The target is the UPF0235 protein SAE02_22440 from Alphaproteobacteria.

Target sequence: MPFKPVADGVRIAVRLTPKASRNAIAGIASSGQGETVLKVMVTAVPEAGKANEALIKLLAKEWGIAKSSISLVAGATDRNKIVHVAGDAADLMARLSHGGVIRTDT

Starting minibinder: SRREARRMRRRMDRIFDRFEKKFNQFVALLKKVGPGDPKYQRLVRQANRIIDEFFVKFLAYLRRPGDLPRVKGPLRKLVALQVRLNALVDAQ

Folding the sequences together gives this model.
């Protein structure tokens, strides 16, 4: 799966498609070598960090988490990105793997 | 029910205990092989893939928000193993 826990949250392998027809999480795809990525589409252009901002905004909205908890760790100028979501890794793994099904406190 | 939850937790603990034994053997192999060996990256990918498989297995017990307390402990154990693997790889 594209979600990897770390000590202070979860890292997510993302394939970003800018200039798409809509803003959406498009699914999970193979990236080779048994690895997977989260495919994300944004309507924003790929320039001046606009696509990166749109990516973070979309993920925050879809997962119901603060934008401030989401950052890029790698791939700022690359469509293949590593996103970090800060928080309790076990809670985030459960929440993100079910696409926001687990939104209530525990 | 509380009995159902305890039975589910015991099953996950048994699965985890068997995996942890194999994982510790794999970590020992990674330390012996070292990053200079051609096999090293393949072994690291295999370890990550196996941990992923156990995350999928344990997350399958989580069908609704109310199930989270039942799976949280086992998930934290898997997180700890992933953190250990990451730290080993980063140090080498």
């Amino acid at each position: 799966m594209p979600f990897k826990p770390v000590a202070d949250g979860v890292r997510i392998a993302v394939r970003l498609t800018p200039k798409a027809s809509r803003n959406a999480i498009a699914g999970i795809a193979s990236s080779g070598q048994g690895e997977t990525v989260l495919k994300v589409m944004v309507t924003a252009v790929p320039e001046a960090g606009k696509a990166n901002e749109a990516l973070i905004k979309l993920l925050a909205k879809e997962w119901g988490i603060a934008k401030s908890s989401i950052s890029l760790v790698a791939g700022a100028t690359d469509r293949n990105k590593i996103v970090h979501v800060a928080g309790d890794a076990a809670d985030l793994m459960a929440r993100l793997s079910h696409g926001g099904v687990i939104r209530t406190d525990t | 029910s509380r009995r159902e939850a305890r039975r589910m937790r015991r099953r996950m603990d048994r699965i985890f205990d068997r995996f942890e034994k194999k994982f510790n053997q794999f970590v020992a192999l990674l330390k012996k092989v070292g990053p200079g060996d051609p096999k090293y990256q393949r072994l690291v990918r295999q370890a990550n893939r196996i941990i992923d498989e156990f995350f999928v297995k344990f997350l399958a017990y989580l069908r609704r928000p109310g199930d989270l307390p039942r799976v949280k402990g086992p998930l934290r154990k898997l997180v700890a193993l992933q953190v250990r693997l990451n730290a080993l790889v980063d140090a080498q």

The structures and effects described here are a model's predictions, plausible but never checked by experiment.

The starting binder served as the template, and the first variant was K72A. On binder helix 3, K72 had formed a salt bridge with target D91. Introduced into this binder, the mutation was a large predicted setback. Alanine made no steady contact, and although binder L68 settled against D91, it presumably could not replace the charge pairing.

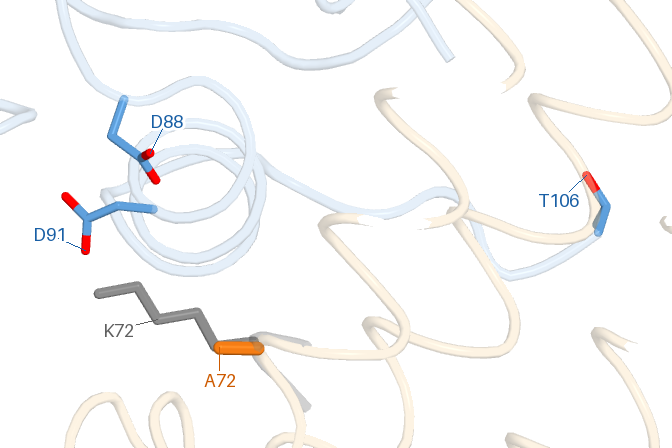
K72A near target D88, D91 and T106, with the old side chain gray, the new one orange and target residues blue. Each close-up shows one of several predicted models, with close polar atoms joined by dashes; the text counts only contacts that most of the models share.

Next came R45E, L62N, R64L and L75F. L62 had packed against target A94 and H98 and hydrogen-bonded to H98 through its backbone, while the others only grazed the target. Together they probably left the binder holding far less tightly. No reliable complex emerged, so the blame could not be assigned.

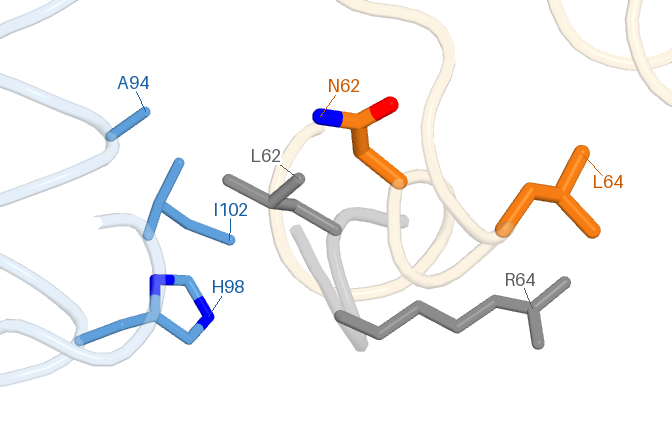
L62N and R64L laid onto the template's pose, near target A94, H98 and I102.

Another variant combined D52T, L59Y, R64E and R76N. D52 had hydrogen-bonded to the backbone of target M1, L59 had lain against target M1, A94 and S97, R64 had brushed target I102, and R76 had paired with target D88. Predicted association was strongly disfavored relative to the template. The binder found no convincing placement, perhaps because polar contacts were altered just as a bulkier ring arrived.

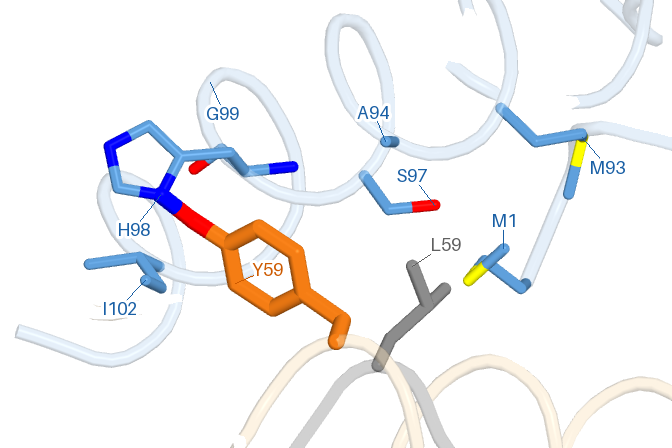
L59Y near target M1, A94, S97 and H98.

F55V, L68M, K72Q and V79A were tried together. F55 had covered target M1, P5 and M93, L68 had touched target I102, K72 had paired with target D91, and V79 had sat against target P5, A89 and A90. So edited, the binder was expected to bind much less strongly. Its position became uncertain, plausibly from shrinking hydrophobic side chains while also removing a charge.

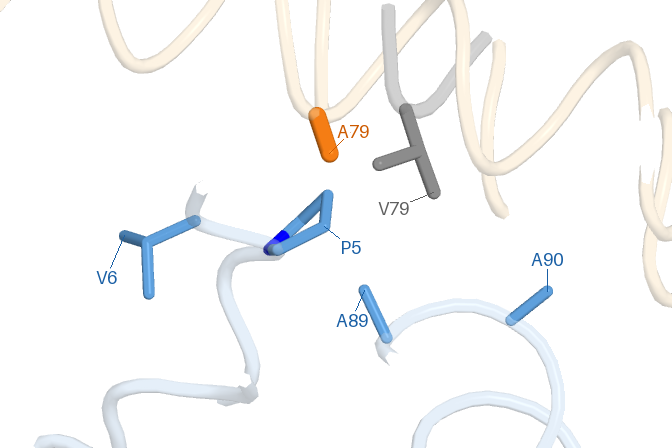
V79A near target P5, V6, A89 and A90.

Q82M changed a helix 3 glutamine that rested on target P5. Predicted binding went down. Methionine still reached P5, but the binder shifted. Helix 3 gained contacts, including binder V79 with target M93, while binder F55, L59 and L62 on helix 2 each lost some packing, apparently a poor trade.

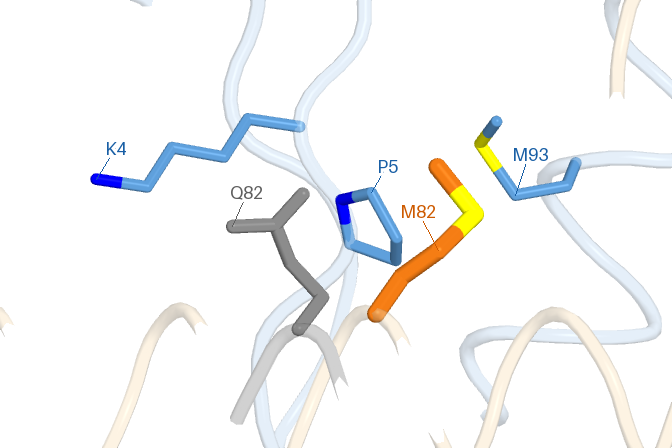
Q82M near target K4, P5 and M93.

L68P replaced the leucine early in helix 3 that packed against target I102. The model saw a major setback for binding. It gave no trustworthy arrangement; proline may have cost both the leucine's hydrophobic reach and the local backbone geometry.

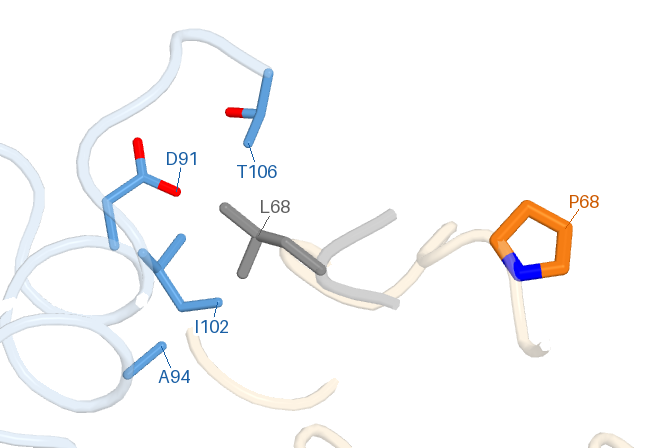
L68P laid onto the template's pose, near target D91, A94 and I102.

V56K altered a helix 2 valine touching target M1. It probably left the binder holding about as tightly, and was not kept. Lysine also lay against M1, suggesting that its aliphatic stem could stand in for valine.

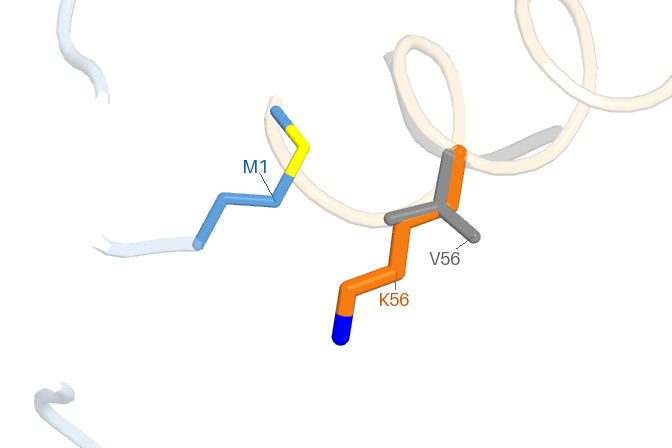
V56K beside target M1.

L68S returned to the leucine against target I102. Modelled association was heavily disfavored. Serine made no lasting contact, and new ones from binder L75 to target A90 and binder R76 to target D91 did not compensate. As with proline, losing a sizeable hydrophobic side chain seemed the likely cost.

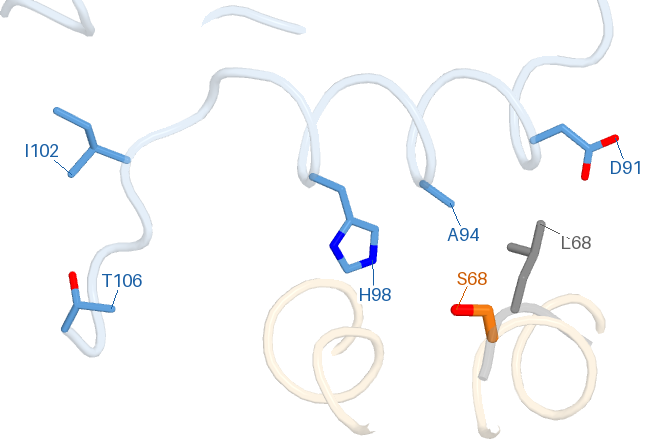
L68S near target D91, A94, H98 and I102.

N48E, L62W, R76P and N86Y followed. N48 had skimmed target K4, and N86 target P5 and V6; L62 had engaged target A94 and H98, and R76 target D88. This binder was predicted to bind far less strongly. No dependable complex formed. Proline within helix 3 was an obvious suspect, though the added aromatic bulk could also have mattered.

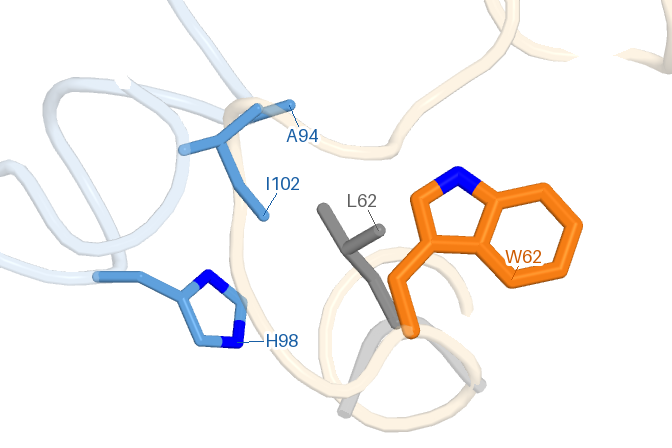
L62W laid onto the template's pose, near target A94, H98 and I102.

L59A, L62M, L68A and L75F changed a group of leucines. L59 had packed on target M1, A94 and S97, L62 on target A94 and H98, and L68 on target I102, while L75 lightly touched target A90 and A94. The computed direction for binding was downward. The binder moved, and F75 packed on target M93 and A94, but A59 and A68 contributed little and M62 kept only the backbone hydrogen bond. The K72 salt bridge to target D91 also broke, so the losses seemingly outweighed the gains.

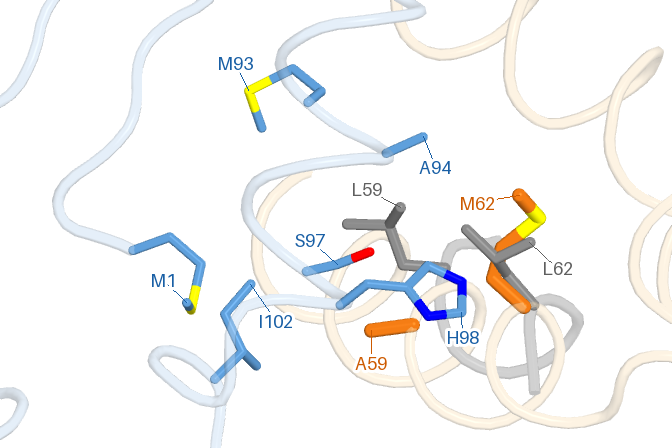
L62M and L59A near target M1, A94, S97 and H98.

Then came L30R on helix 1, L59A and A60D on helix 2, and L78I on helix 3. Only L59 had made steady contacts, with target M1, A94 and S97. The set was a predicted improvement and became the template. A59 just brushed target H98, and the other new residues stayed clear. The binder resettled, bringing its R63, L68 and L75 onto target H98, A94 and A90, respectively, while F55 left target P5 and L62 left target A94. A smaller residue at 59 may have allowed this, but no mutation could be credited alone.

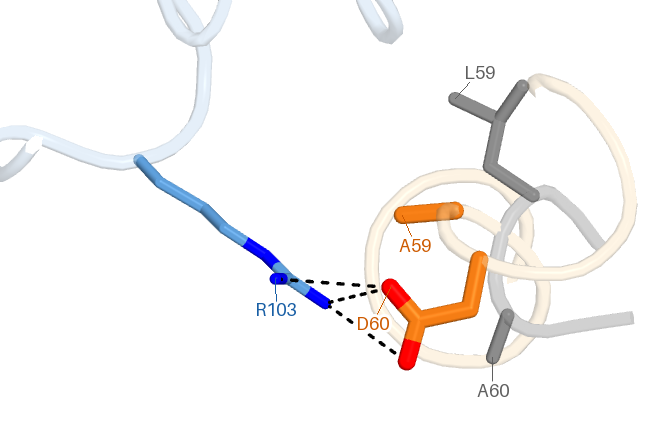
L59A and A60D near target R103, with the old binder laid onto the new pose.

On this template, A59T, R64K, N86Q and D90E were combined. A59 had grazed target H98 and R64 had been free, while N86 packed on target K4 and hydrogen-bonded to the P5 backbone, and D90 paired with that same K4. They probably left binding far weaker. T59 touched only lightly, Q86 lost the hydrogen bond, and E90 switched to target R11. The longer side chains at 86 and 90 may have spoiled a precise fit.

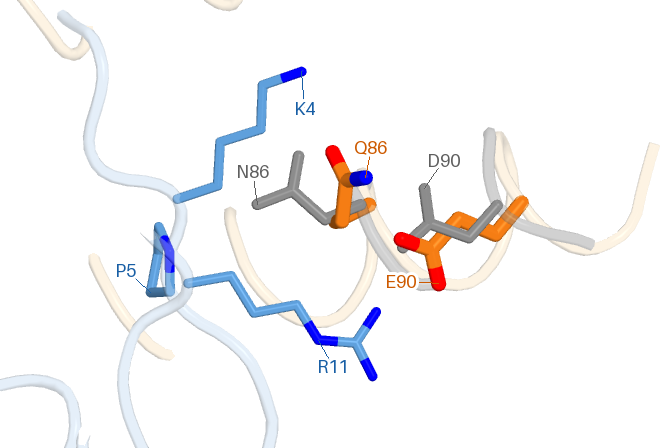
N86Q and D90E near target K4, P5 and R11.

D60E lengthened a helix 2 aspartate with no steady target contact. Predicted association was on par with the template, which stayed. Glutamate kept the charge and likewise found no partner.

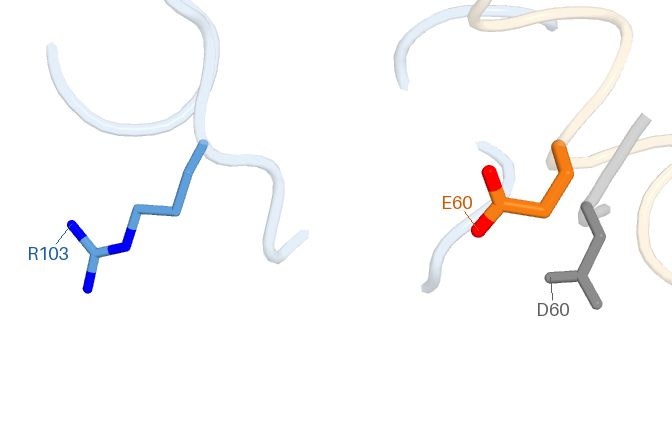
D60E near target R103.

V56N, R63Q, P74L and Q82L came next. R63 had packed on target H98 and Q82 on target P5; V56 and P74 had no stable partners. The variant was expected to bind about as strongly and was set aside. Q63 kept H98 and hydrogen-bonded to the backbone of target A94, while L82 kept P5. These contacts, with binder R76 now against target A90, perhaps offset the loss of L68's packing on target A94 and K72's salt bridge.

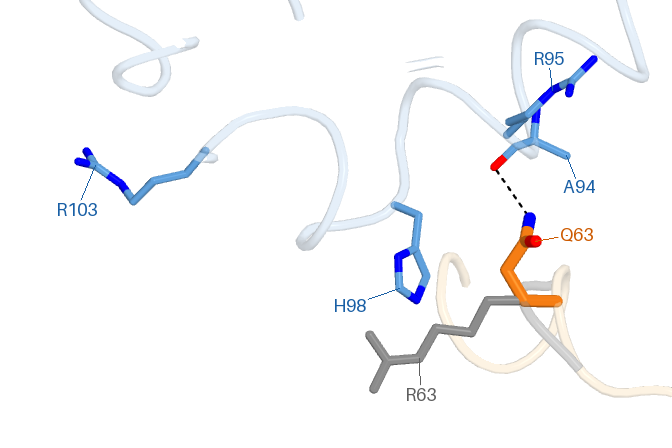
R63Q near target A94, R95, H98 and R103.

A59L, L62N, R63T and V83W were made together. A59 and R63 had touched target H98, the former only lightly, L62 had been free, and V83 had nestled against target P5, V6 and A7. Predicted binding fell steeply. The binder could not be placed with confidence; tryptophan may have been too large for the valine's site, though this was not isolated.

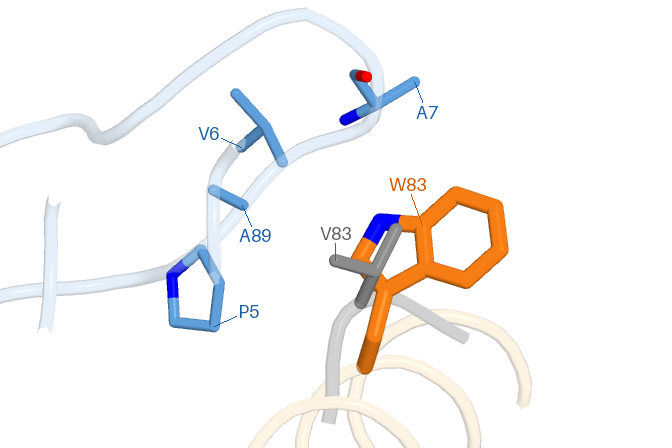
V83W near target P5, V6, A7 and A89.

Another set was A59D, D60Q, K72R and V79L. A59 had bordered target H98, D60 had been free, K72 had paired with target D91, and V79 had fitted among target P5, A89, A90 and M93. It was a severe setback for modelled binding. No credible complex remained, possibly because leucine crowded that hydrophobic site or aspartate brought an unpaired charge to the interface.

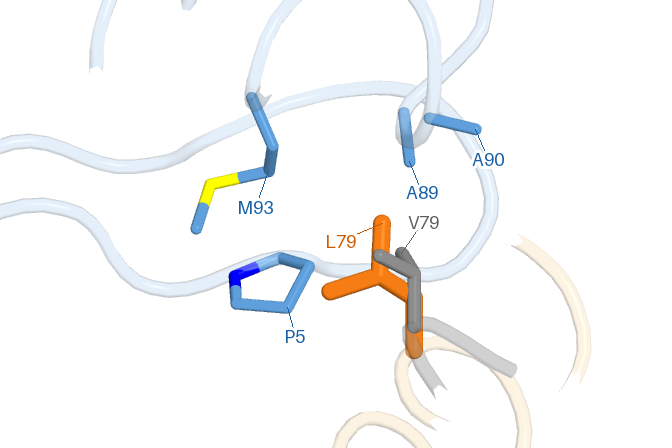
V79L near target P5, A89, A90 and M93.

I51A trimmed a helix 2 isoleucine that made no steady target contact. It probably left the binder holding more tightly, and was carried into the template. Alanine did not touch the target either, so the contacts offered no explanation. An effect on the binder's own helix packing was conceivable.

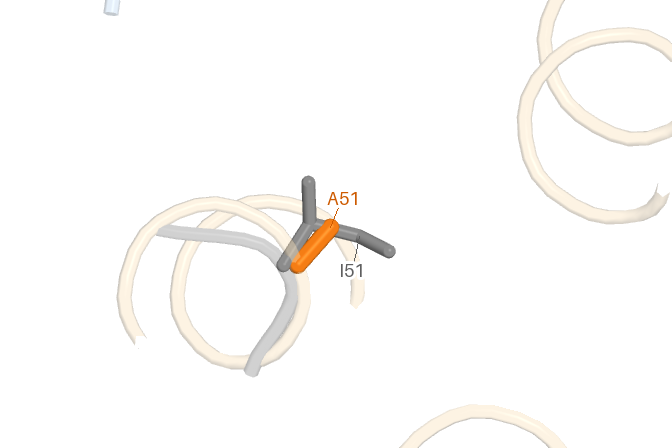
I51A, with no target residue close enough to be drawn.

R76E reversed the charge of a helix 3 arginine paired with target D88 and D91. Predicted association was about level with the template, which was retained. Glutamate lost both salt bridges and only brushed target A90, suggesting that those pairings had contributed little net benefit.

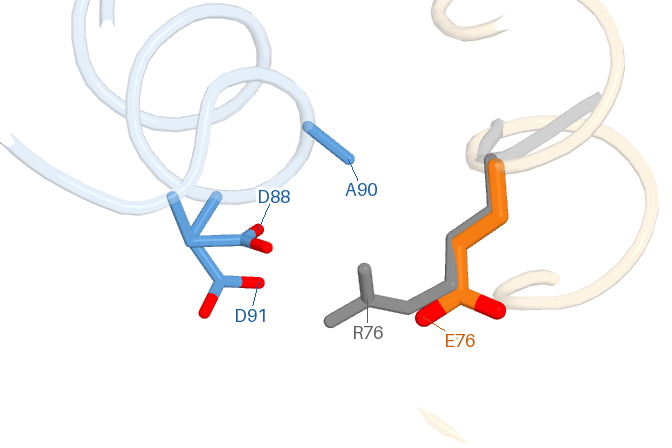
R76E near target D88, A90 and D91.

The best design carried L30R, I51A, L59A, A60D and L78I. It had a confidently modelled interface and was predicted to bind far better than the start.

Final sequence: SRREARRMRRRMDRIFDRFEKKFNQFVALRKKVGPGDPKYQRLVRQANRIADEFFVKFADYLRRPGDLPRVKGPLRKIVALQVRLNALVDAQ

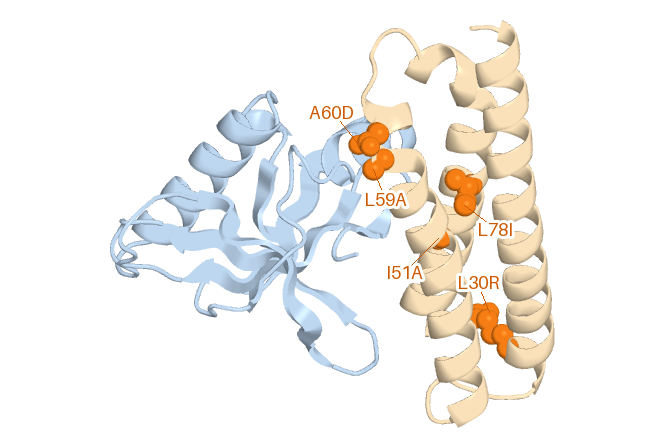
The final complex, with the target pale blue, the binder pale orange and side chains that differ from the start as orange spheres.

For this target, the predictions favor a hydrophobic face across binder helices 2 and 3. F55 covered target M1, M93 and S97, the valines at 79 and 83 fitted around target P5, and the leucines at 68 and 75 met target A94 and A90. Around this face, they favor lysine at 72 for target D91, short polar side chains at 86 and 90 for target K4 and the P5 backbone, aspartate at 52 for target M1, and alanine at 59 with arginine or glutamine at 63 beside target H98. Positions 56, 60 and 76 tolerated the single changes tried.

The predictions most clearly disfavor alanine at 72, proline or serine at 68, and methionine at 82, all tested on the starting binder. Resizing 55, 79 or 83, or lengthening 86 and 90, also looked risky, although that evidence came only from combined mutations.